The target is a polyketide beta-ketoacyl synthase from Streptomyces.

Target sequence: MTVGVVPDSPVRVGPLDHLLARTAVGVARVLAKRSPERICAILTRVRAGSRPATYAQAKRARDTVLTVSVRCCGKNACLPRSLAAVLLCRVRGVWPEWCAGVVAAPPFAGHAWIEAEGHMVDEFLDETTYKKLCRVPPAGGA

Starting minibinder: MLSKEEKEELKREFKEVFEELEKKYGDTKETRDFLEEKKEKIQEFIDNDDKELANQVFADMLEFFDENGFEDSDDFKKLFELYWRFNFQQ

Predicted complex (target, then binder):
């Protein structure tokens, strides 16, 4: 499947959450223009004071991003999508693991995603095909 | 799509990384030939905006660094940054 990413089902999003999520998407798009090293440094600072996200929290944040931003549903939007999800989690006081690297199986591709409780959130290939090259885990679990 | 100027800069930066790799690891003809082959493919994928070739070249380089234990090296980090720029910053 080469189509974009969509949420499993539309998430009901209140007005405040809609504003927060769209703001997170805007910030994520600016952040996505930075190098992986700079992104990791910034996220490490932003993570401070947060608690580890549960899988449900991470998934809801990611689904919210996909619900409010058609742009983040595109097949080439993994980087801003993952960043927006992480930033939205941070606003909610929690932090998933942000990951960047490659899908090391054909077709090979650079990729960015989030994990929580040791599991990738809504990634569809086998875990062994993902190679993490940069990661920003929850505080204390670094 | 990268501009012509951006492509030339990216090629120059890749070339610089590969010159350092040849100095550090080019003790055998096998390694030198491998690095030269990848340098040529880098020119090709940048000129043609060929993301599939870029992904394959980076996968081969990842294996090279993994086999040699250099995943945390500055050279690998620079190579990853250049690949990332080609792949995501268009």
């Amino acid at each position: 499947m080469t189509v974009g990413v969509v949420p499993d089902s539309p998430v009901r999003v209140g007005p405040l959450d809609h504003l927060l999520a769209r703001t997170a998407v805007g910030v994520a798009r600016v952040l996505a223009k930075r190098s992986p090293e700079r992104i990791c440094a910034i996220l490490t600072r932003v993570r401070a004071g947060s608690r580890p996200a549960t899988y449900a929290q991470a998934k809801r944040a990611r689904d919210t991003v996909l619900t409010v931003s058609v742009r983040c549903c595109g097949k080439n939007a993994c980087l801003p999508r993952s960043l927006a999800a992480v930033l939205l989690c941070r606003v909610r006081g929690v932090w998933p693991e942000w990951c960047a690297g490659v899908v090391a199986a054909p077709p090979f591709a650079g990729h960015a995603w989030i994990e929580a409780e040791g599991h990738m959130v809504d990634e569809f290939l086998d875990e062994t095909t993902y190679k993490k090259l940069c990661r920003v885990p929850p505080a204390g679990g670094a | 799509m990268l501009s012509k100027e951006e492509k030339e800069e990216l090629k120059r930066e890749f070339k610089e990384v590969f010159e350092e790799l040849e100095k550090k690891y080019g003790d055998t003809k096998e390694t030198r030939d491998f690095l030269e082959e990848k340098k040529e493919k880098i020119q090709e994928f940048i000129d043609n905006d060929d993301k599939e070739l870029a992904n394959q070249v980076f996968a081969d380089m990842l294996e090279f660094f993994d086999e040699n234990g250099f995943e945390d090296s500055d050279d690998f980090k620079k190579l990853f940054e250049l690949y990332w720029r080609f792949n995501f910053q268009q």

All structures and outcomes here are computed predictions, and none has been measured.

## Variant 1: A59I

The binder's Ala59, in helix 3, rests against the target's Phe108. What does the bulkier A59I do?

Prediction: Affinity is about unchanged, and the starting design remains the current lead. Ile59 also reaches target Val102 and Ala104, and binder Tyr83 picks up Val102, but the extra contacts bring no evident benefit.

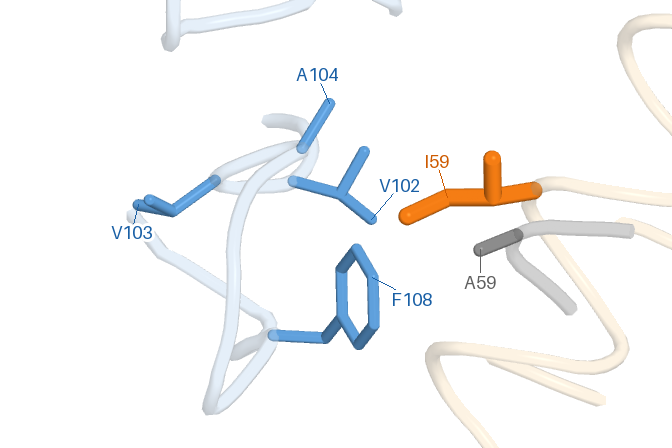
A59I, with the old side chain gray, the new one orange, and target Val102, Ala104 and Phe108 blue. The close-ups each come from a single predicted structure, whose polar contacts are dashed; only those that persist from model to model count as bonds in the text.

## Variant 2: L62D/W84V

Binder Leu62 touches target Lys131, while Trp84, in binder helix 4, lies against target Pro36, Leu79 and Ala100. How does L62D/W84V fare?

Prediction: Affinity falls sharply, and no reliable binding arrangement emerges. Both substitutions remove nonpolar surface, so either could be responsible.

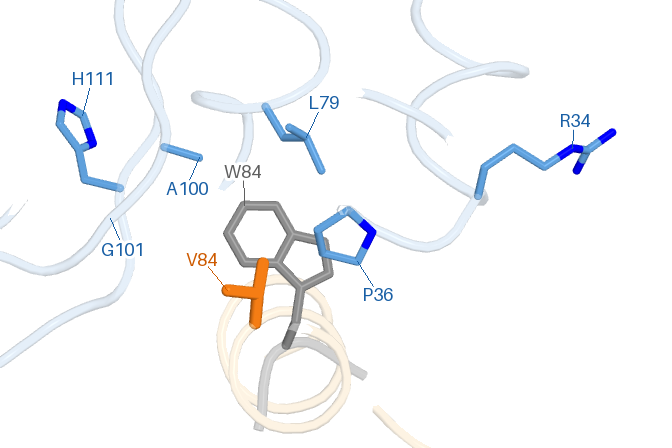
W84V near target Pro36, Leu79 and Ala100.

## Variant 3: Q89G

Gln89, in the binder's tail, hydrogen-bonds to the backbone of target Lys33 and Arg34. What happens with Q89G?

Prediction: Binding stays much the same. Gly89 makes no lasting contact, suggesting that those hydrogen bonds contribute little.

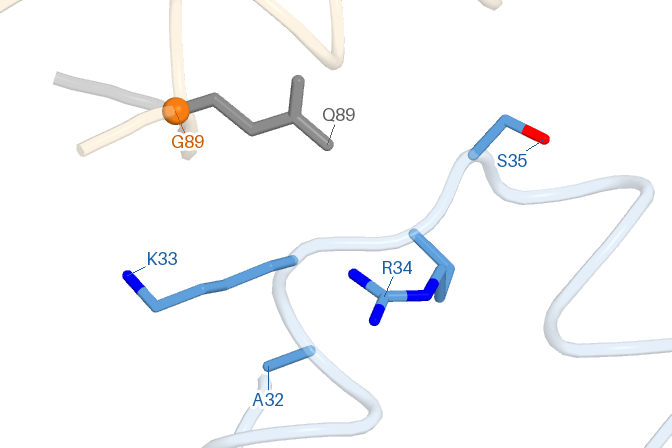
Q89G beside target Lys33 and Arg34.

## Variant 4: F76Y

Phe76, in binder helix 4, leans on target Leu133. Does the hydroxyl added by F76Y matter?

Prediction: Affinity holds level, and Phe76 stays. Tyrosine still meets Leu133, so either ring appears to serve.

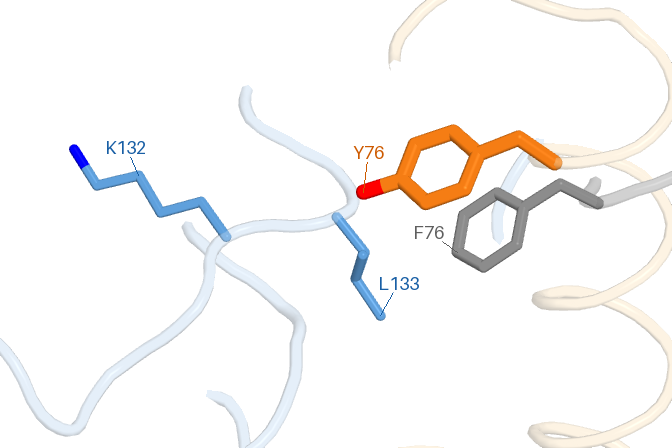
F76Y next to target Lys132 and Leu133.

## Variant 5: L62D/W84E

Binder Leu62 contacts target Lys131, and binder Trp84 covers target Pro36, Leu79 and Ala100. What if L62D/W84E makes both acidic?

Prediction: The pair is expected to hurt badly, leaving the binder's placement uncertain. Burying charges in place of hydrophobic groups is probably costly, even with a lysine nearby, though the two effects cannot be separated.

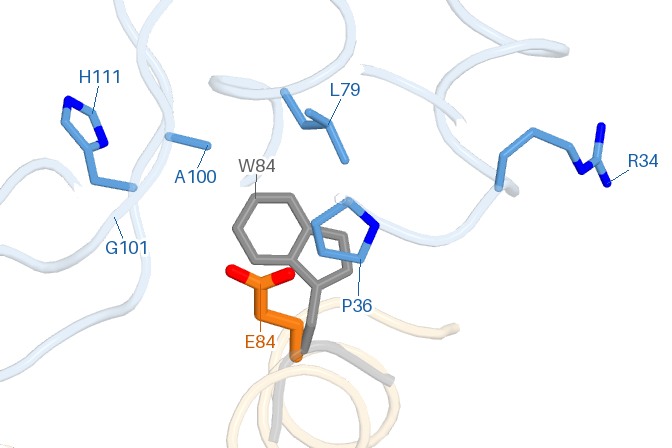
W84E laid onto the current lead's pose, near target Pro36, Leu79 and Ala100.

## Variant 6: N55L

Asn55, in binder helix 3, touches target Phe108 and hydrogen-bonds to its backbone. How does the nonpolar N55L compare?

Prediction: Affinity falls, with no dependable model of the complex. Leucine cannot make that hydrogen bond, and its branched shape may fit too poorly to compensate.

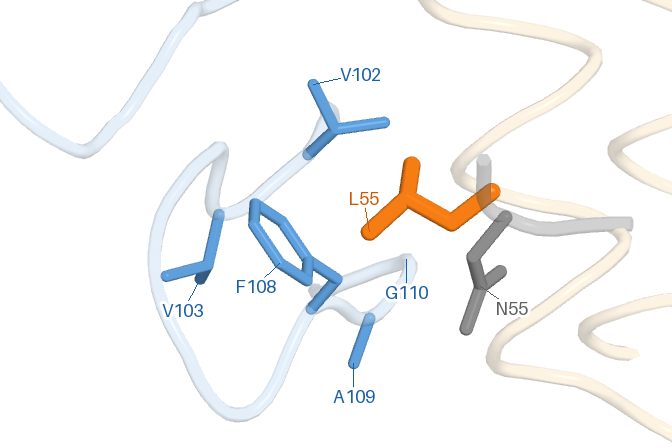
N55L near target Val102, Phe108 and Ala109.

## Variant 7: D66E

Asp66, in binder helix 3, forms a salt bridge with target Lys131. What comes of lengthening it through D66E?

Prediction: This is expected to help, and D66E enters the current lead. Glu66 makes the same salt bridge, so the contacts do not explain the gain. Glutamate's greater preference for helices may contribute.

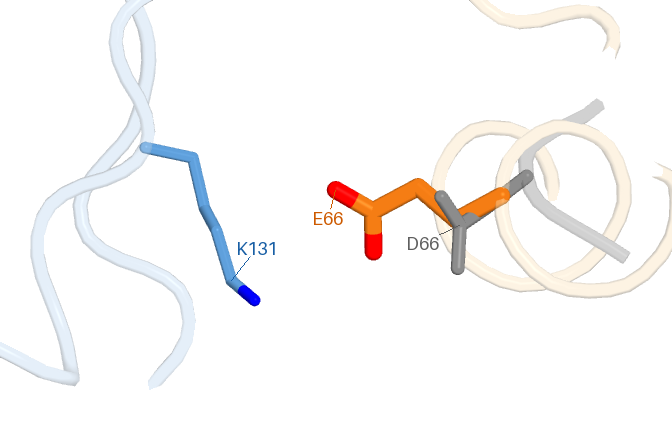
D66E and target Lys131.

## Variant 8: F88H

Phe88, in binder helix 4, sits against target Cys78, Leu79 and Gly110. What does a different ring, F88H, do?

Prediction: Affinity drops steeply, and the binder cannot be placed reliably. Histidine is smaller and more polar, probably a poor match for this largely nonpolar patch.

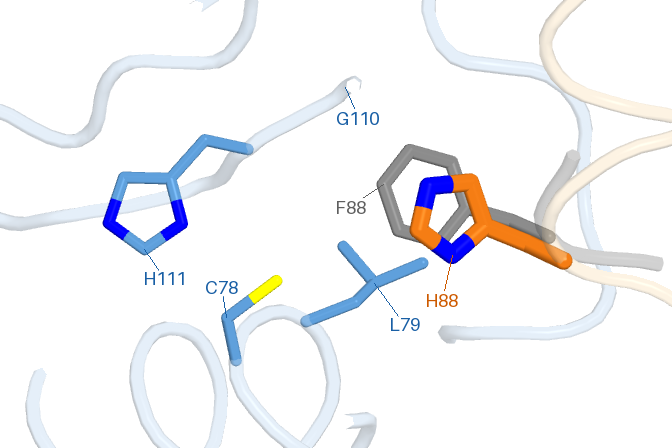
F88H among target Cys78, Leu79, Gly110 and His111.

## Variant 9: N55M

Binder Asn55 still touches target Phe108 and bonds to its backbone. What follows from N55M?

Prediction: Affinity rises greatly, making this the current lead. Met55 contacts target Val102, Phe108 and Ala109, its flexible, unbranched chain perhaps fitting where leucine does not.

Binder Glu52 now meets target Pro107 and Phe108, and binder Ala59 reaches target Ala104. Meanwhile, the binder loses its Glu66 salt bridge and its Tyr83 contacts with target Gly110. The added packing along this loop seems to outweigh those losses.

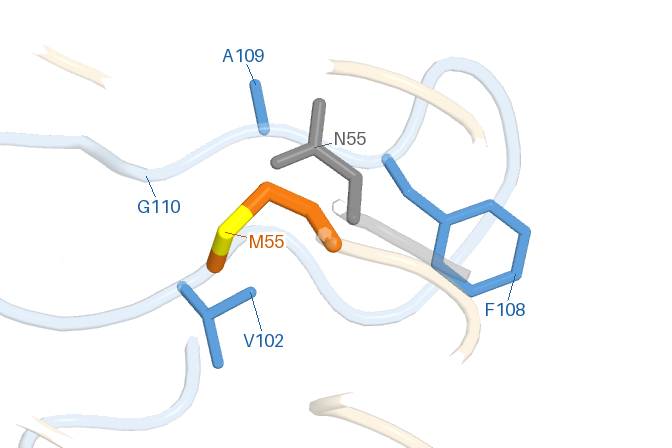
N55M beside target Val102, Phe108 and Ala109.

## Variant 10: E52I/F88W

Glu52, in binder helix 3, touches target Pro107 and Phe108, while binder Phe88 meets target Cys78, Leu79 and Gly110. How does E52I/F88W perform?

Prediction: A large loss of affinity is expected, with no well-defined complex. Tryptophan may crowd its site, but the isoleucine could also be responsible.

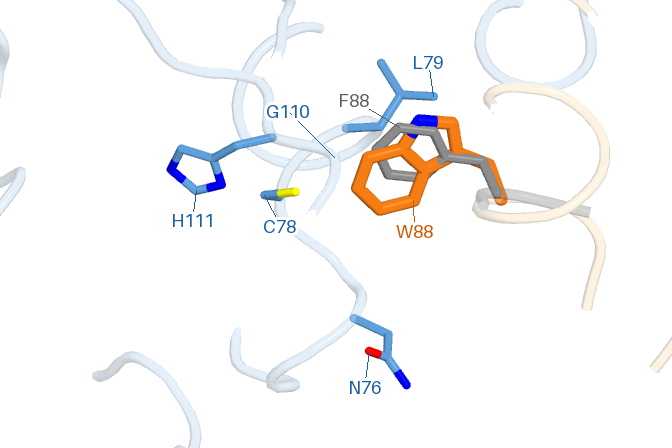
F88W near target Cys78, Leu79 and Gly110.

## Variant 11: N87L

Asn87, in binder helix 4, touches target Gly110 and hydrogen-bonds to its backbone. What is the effect of N87L?

Prediction: It is expected to hurt severely, and the binding geometry becomes unclear. A nonpolar side chain may leave the target's backbone without a polar partner here.

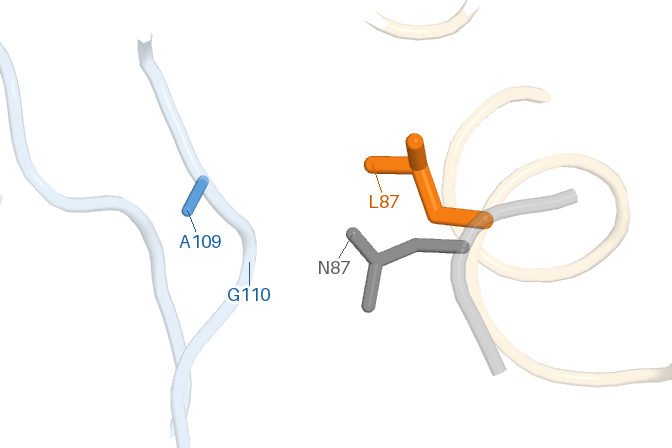
N87L beside target Ala109 and Gly110.

## Variant 12: F58V/F76W

Phe58, in binder helix 3, spans target Val102 and Leu133, and binder Phe76 shares Leu133. What if F58V/F76W shrinks one and enlarges the other?

Prediction: Affinity falls far below the current lead's, and no convincing arrangement appears. Valine might leave a gap, tryptophan might clash, or both.

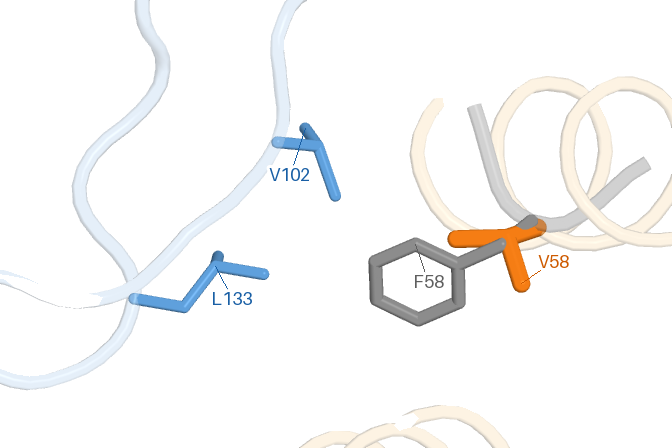
F58V with target Val102 and Leu133.

## Variant 13: M55A/A59V

Binder Met55 contacts target Val102, Phe108 and Ala109. One helical turn along, Ala59 touches target Ala104 and Phe108. What does M55A/A59V do?

Prediction: Affinity rises, and both substitutions join the current lead. Ala55 keeps Phe108 and Ala109, while Val59 covers Val102, Ala104 and Phe108. Binder Tyr83 meets Val102 and regains its hydrogen bond to target Gly110 as binder Asn87 loses its own. Binder Trp84 trades target His111 for Ile39. Redistributing bulk may seat the helices better, though neither substitution can be credited alone.

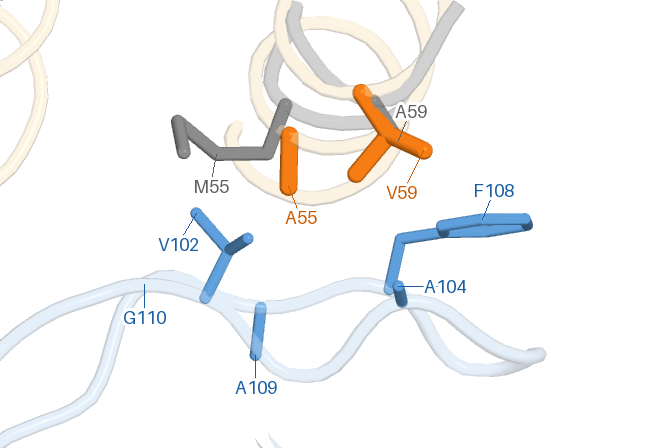
M55A/A59V near target Val102, Ala104, Phe108 and Ala109.

## Variant 14: W84Q

Binder Trp84 nestles among target Pro36, Ile39, Leu79 and Ala100 and hydrogen-bonds to the backbone of target Arg34. How does W84Q fare?

Prediction: Affinity plunges, leaving no trustworthy placement. Every replacement tried here accompanies a large loss, and this one, made alone, suggests that the site needs tryptophan's broad ring.

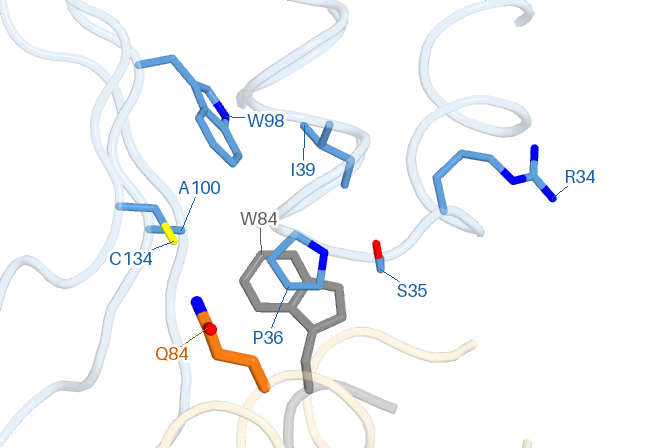
W84Q among target Arg34, Pro36, Ile39 and Ala100.

## Variant 15: E36K

Glu36, in binder helix 2, has no persistent contact with the target. Does reversing its charge with E36K change anything?

Prediction: Affinity hardly moves, and the substitution is not kept. Lys36 also stays clear of the target, which probably explains the indifference.

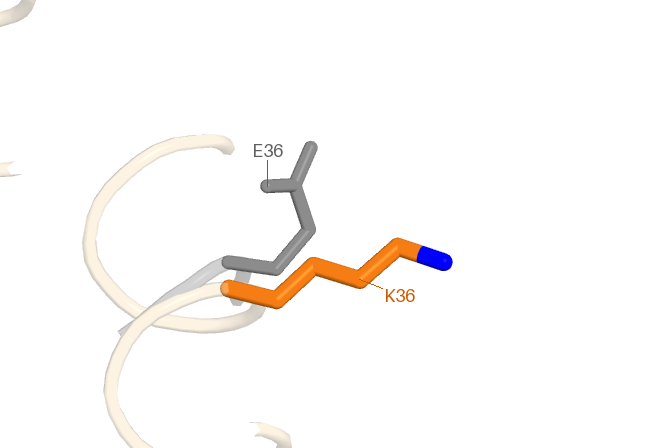
E36K, with no target residue close enough to draw.

## Variant 16: F58L/E81F

Binder Phe58 presses on target Val102 and Leu133, while Glu81, in binder helix 4, only grazes target Ser35. What results from F58L/E81F?

Prediction: The combination is expected to hurt greatly. Phe81 reaches target Pro36 and Glu37, and binder Trp84 gains target Trp98, but Leu58 merely brushes Val102 and Leu133. Binder Phe80 loses Pro36, and binder Tyr83 loses Val102. The new contacts apparently cannot offset looser central packing.

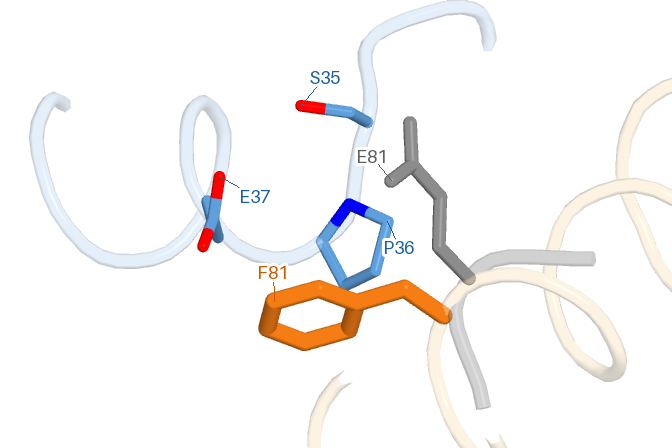
E81F beside target Ser35, Pro36 and Glu37.

## Variant 17: E81F/Q90N

Binder Glu81 scarcely reaches target Ser35, and the binder's terminal Gln90 has no regular partner. What about E81F/Q90N?

Prediction: Affinity falls. Phe81 again meets target Pro36 and Glu37, while Asn90 stays free. The contacts do not explain the loss, although its location makes E81F the likelier cause.

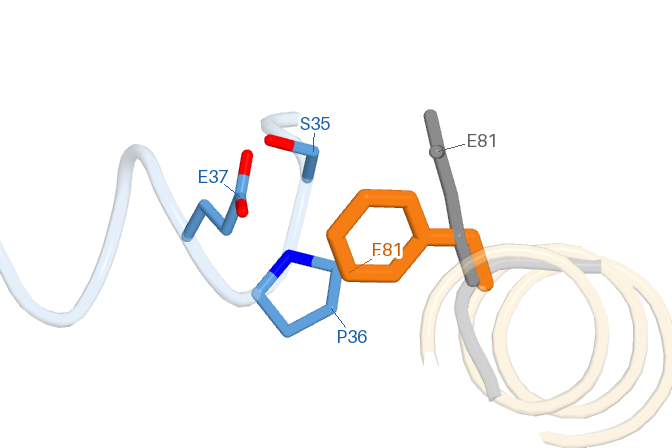
E81F near target Ser35, Pro36 and Glu37.

## Variant 18: F76M/E81F

Binder Phe76 rests on target Leu133, and binder Glu81 skims target Ser35. How does F76M/E81F compare?

Prediction: Affinity falls a long way. Phe81 touches target Pro36 and Glu37, but Met76 lets go of Leu133. Binder Phe80 exchanges target Pro36 for Gly101, and binder Trp84 loses target Ile39. The drop exceeds that of E81F/Q90N, suggesting that the ring at position 76 matters.

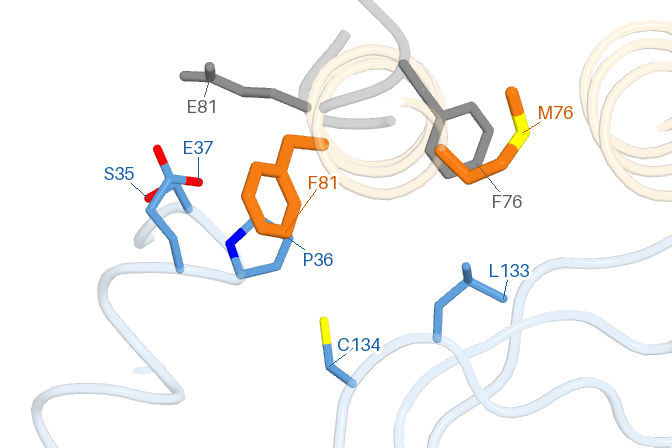
F76M/E81F with target Pro36, Glu37 and Leu133.

## What the predictions favor

The best design is variant 13, carrying N55A/A59V/D66E relative to the start, with far higher predicted affinity.

Final sequence: MLSKEEKEELKREFKEVFEELEKKYGDTKETRDFLEEKKEKIQEFIDNDDKELAAQVFVDMLEFFEENGFEDSDDFKKLFELYWRFNFQQ

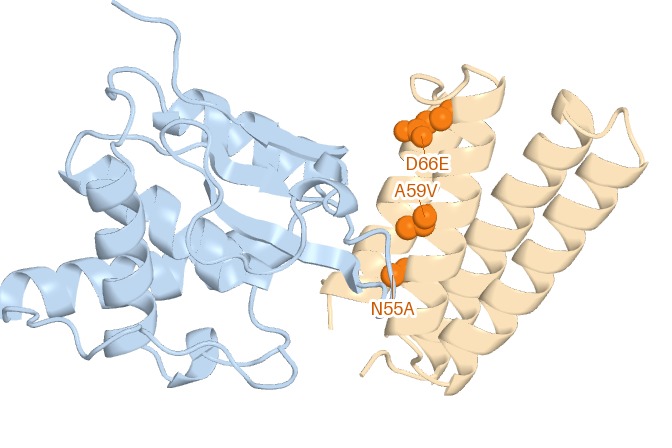
The final complex, with the target pale blue, the binder pale orange and side chains that differ from the start as orange spheres.

The predictions favor a largely hydrophobic face on binder helices 3 and 4. Tryptophan suits position 84, against target Pro36, Ile39, Leu79 and Ala100, and phenylalanine suits 88, against target Leu79, Gly110 and His111. The binder's Phe58, Leu62, Phe76 and Phe80 gather around target Leu133, with tyrosine tolerated at 76.

Along the target's Val102 to Ala109 stretch, shape appears to matter: binder Met55 does well, and Ala55 paired with Val59 does better. Near target Gly110, binder Tyr83 supplies a backbone hydrogen bond, and asparagine is strongly preferred to leucine at binder position 87. Glutamate is favored over aspartate at 66, although its salt bridge does not persist.

The predictions argue against replacing the binder's Trp84 or Phe88 and against leucine at 55. Paired substitutions also caution, less directly, against removing the rings at 58 or 76, charging 62, or placing phenylalanine at 81. Added contacts alone do not ensure higher predicted affinity.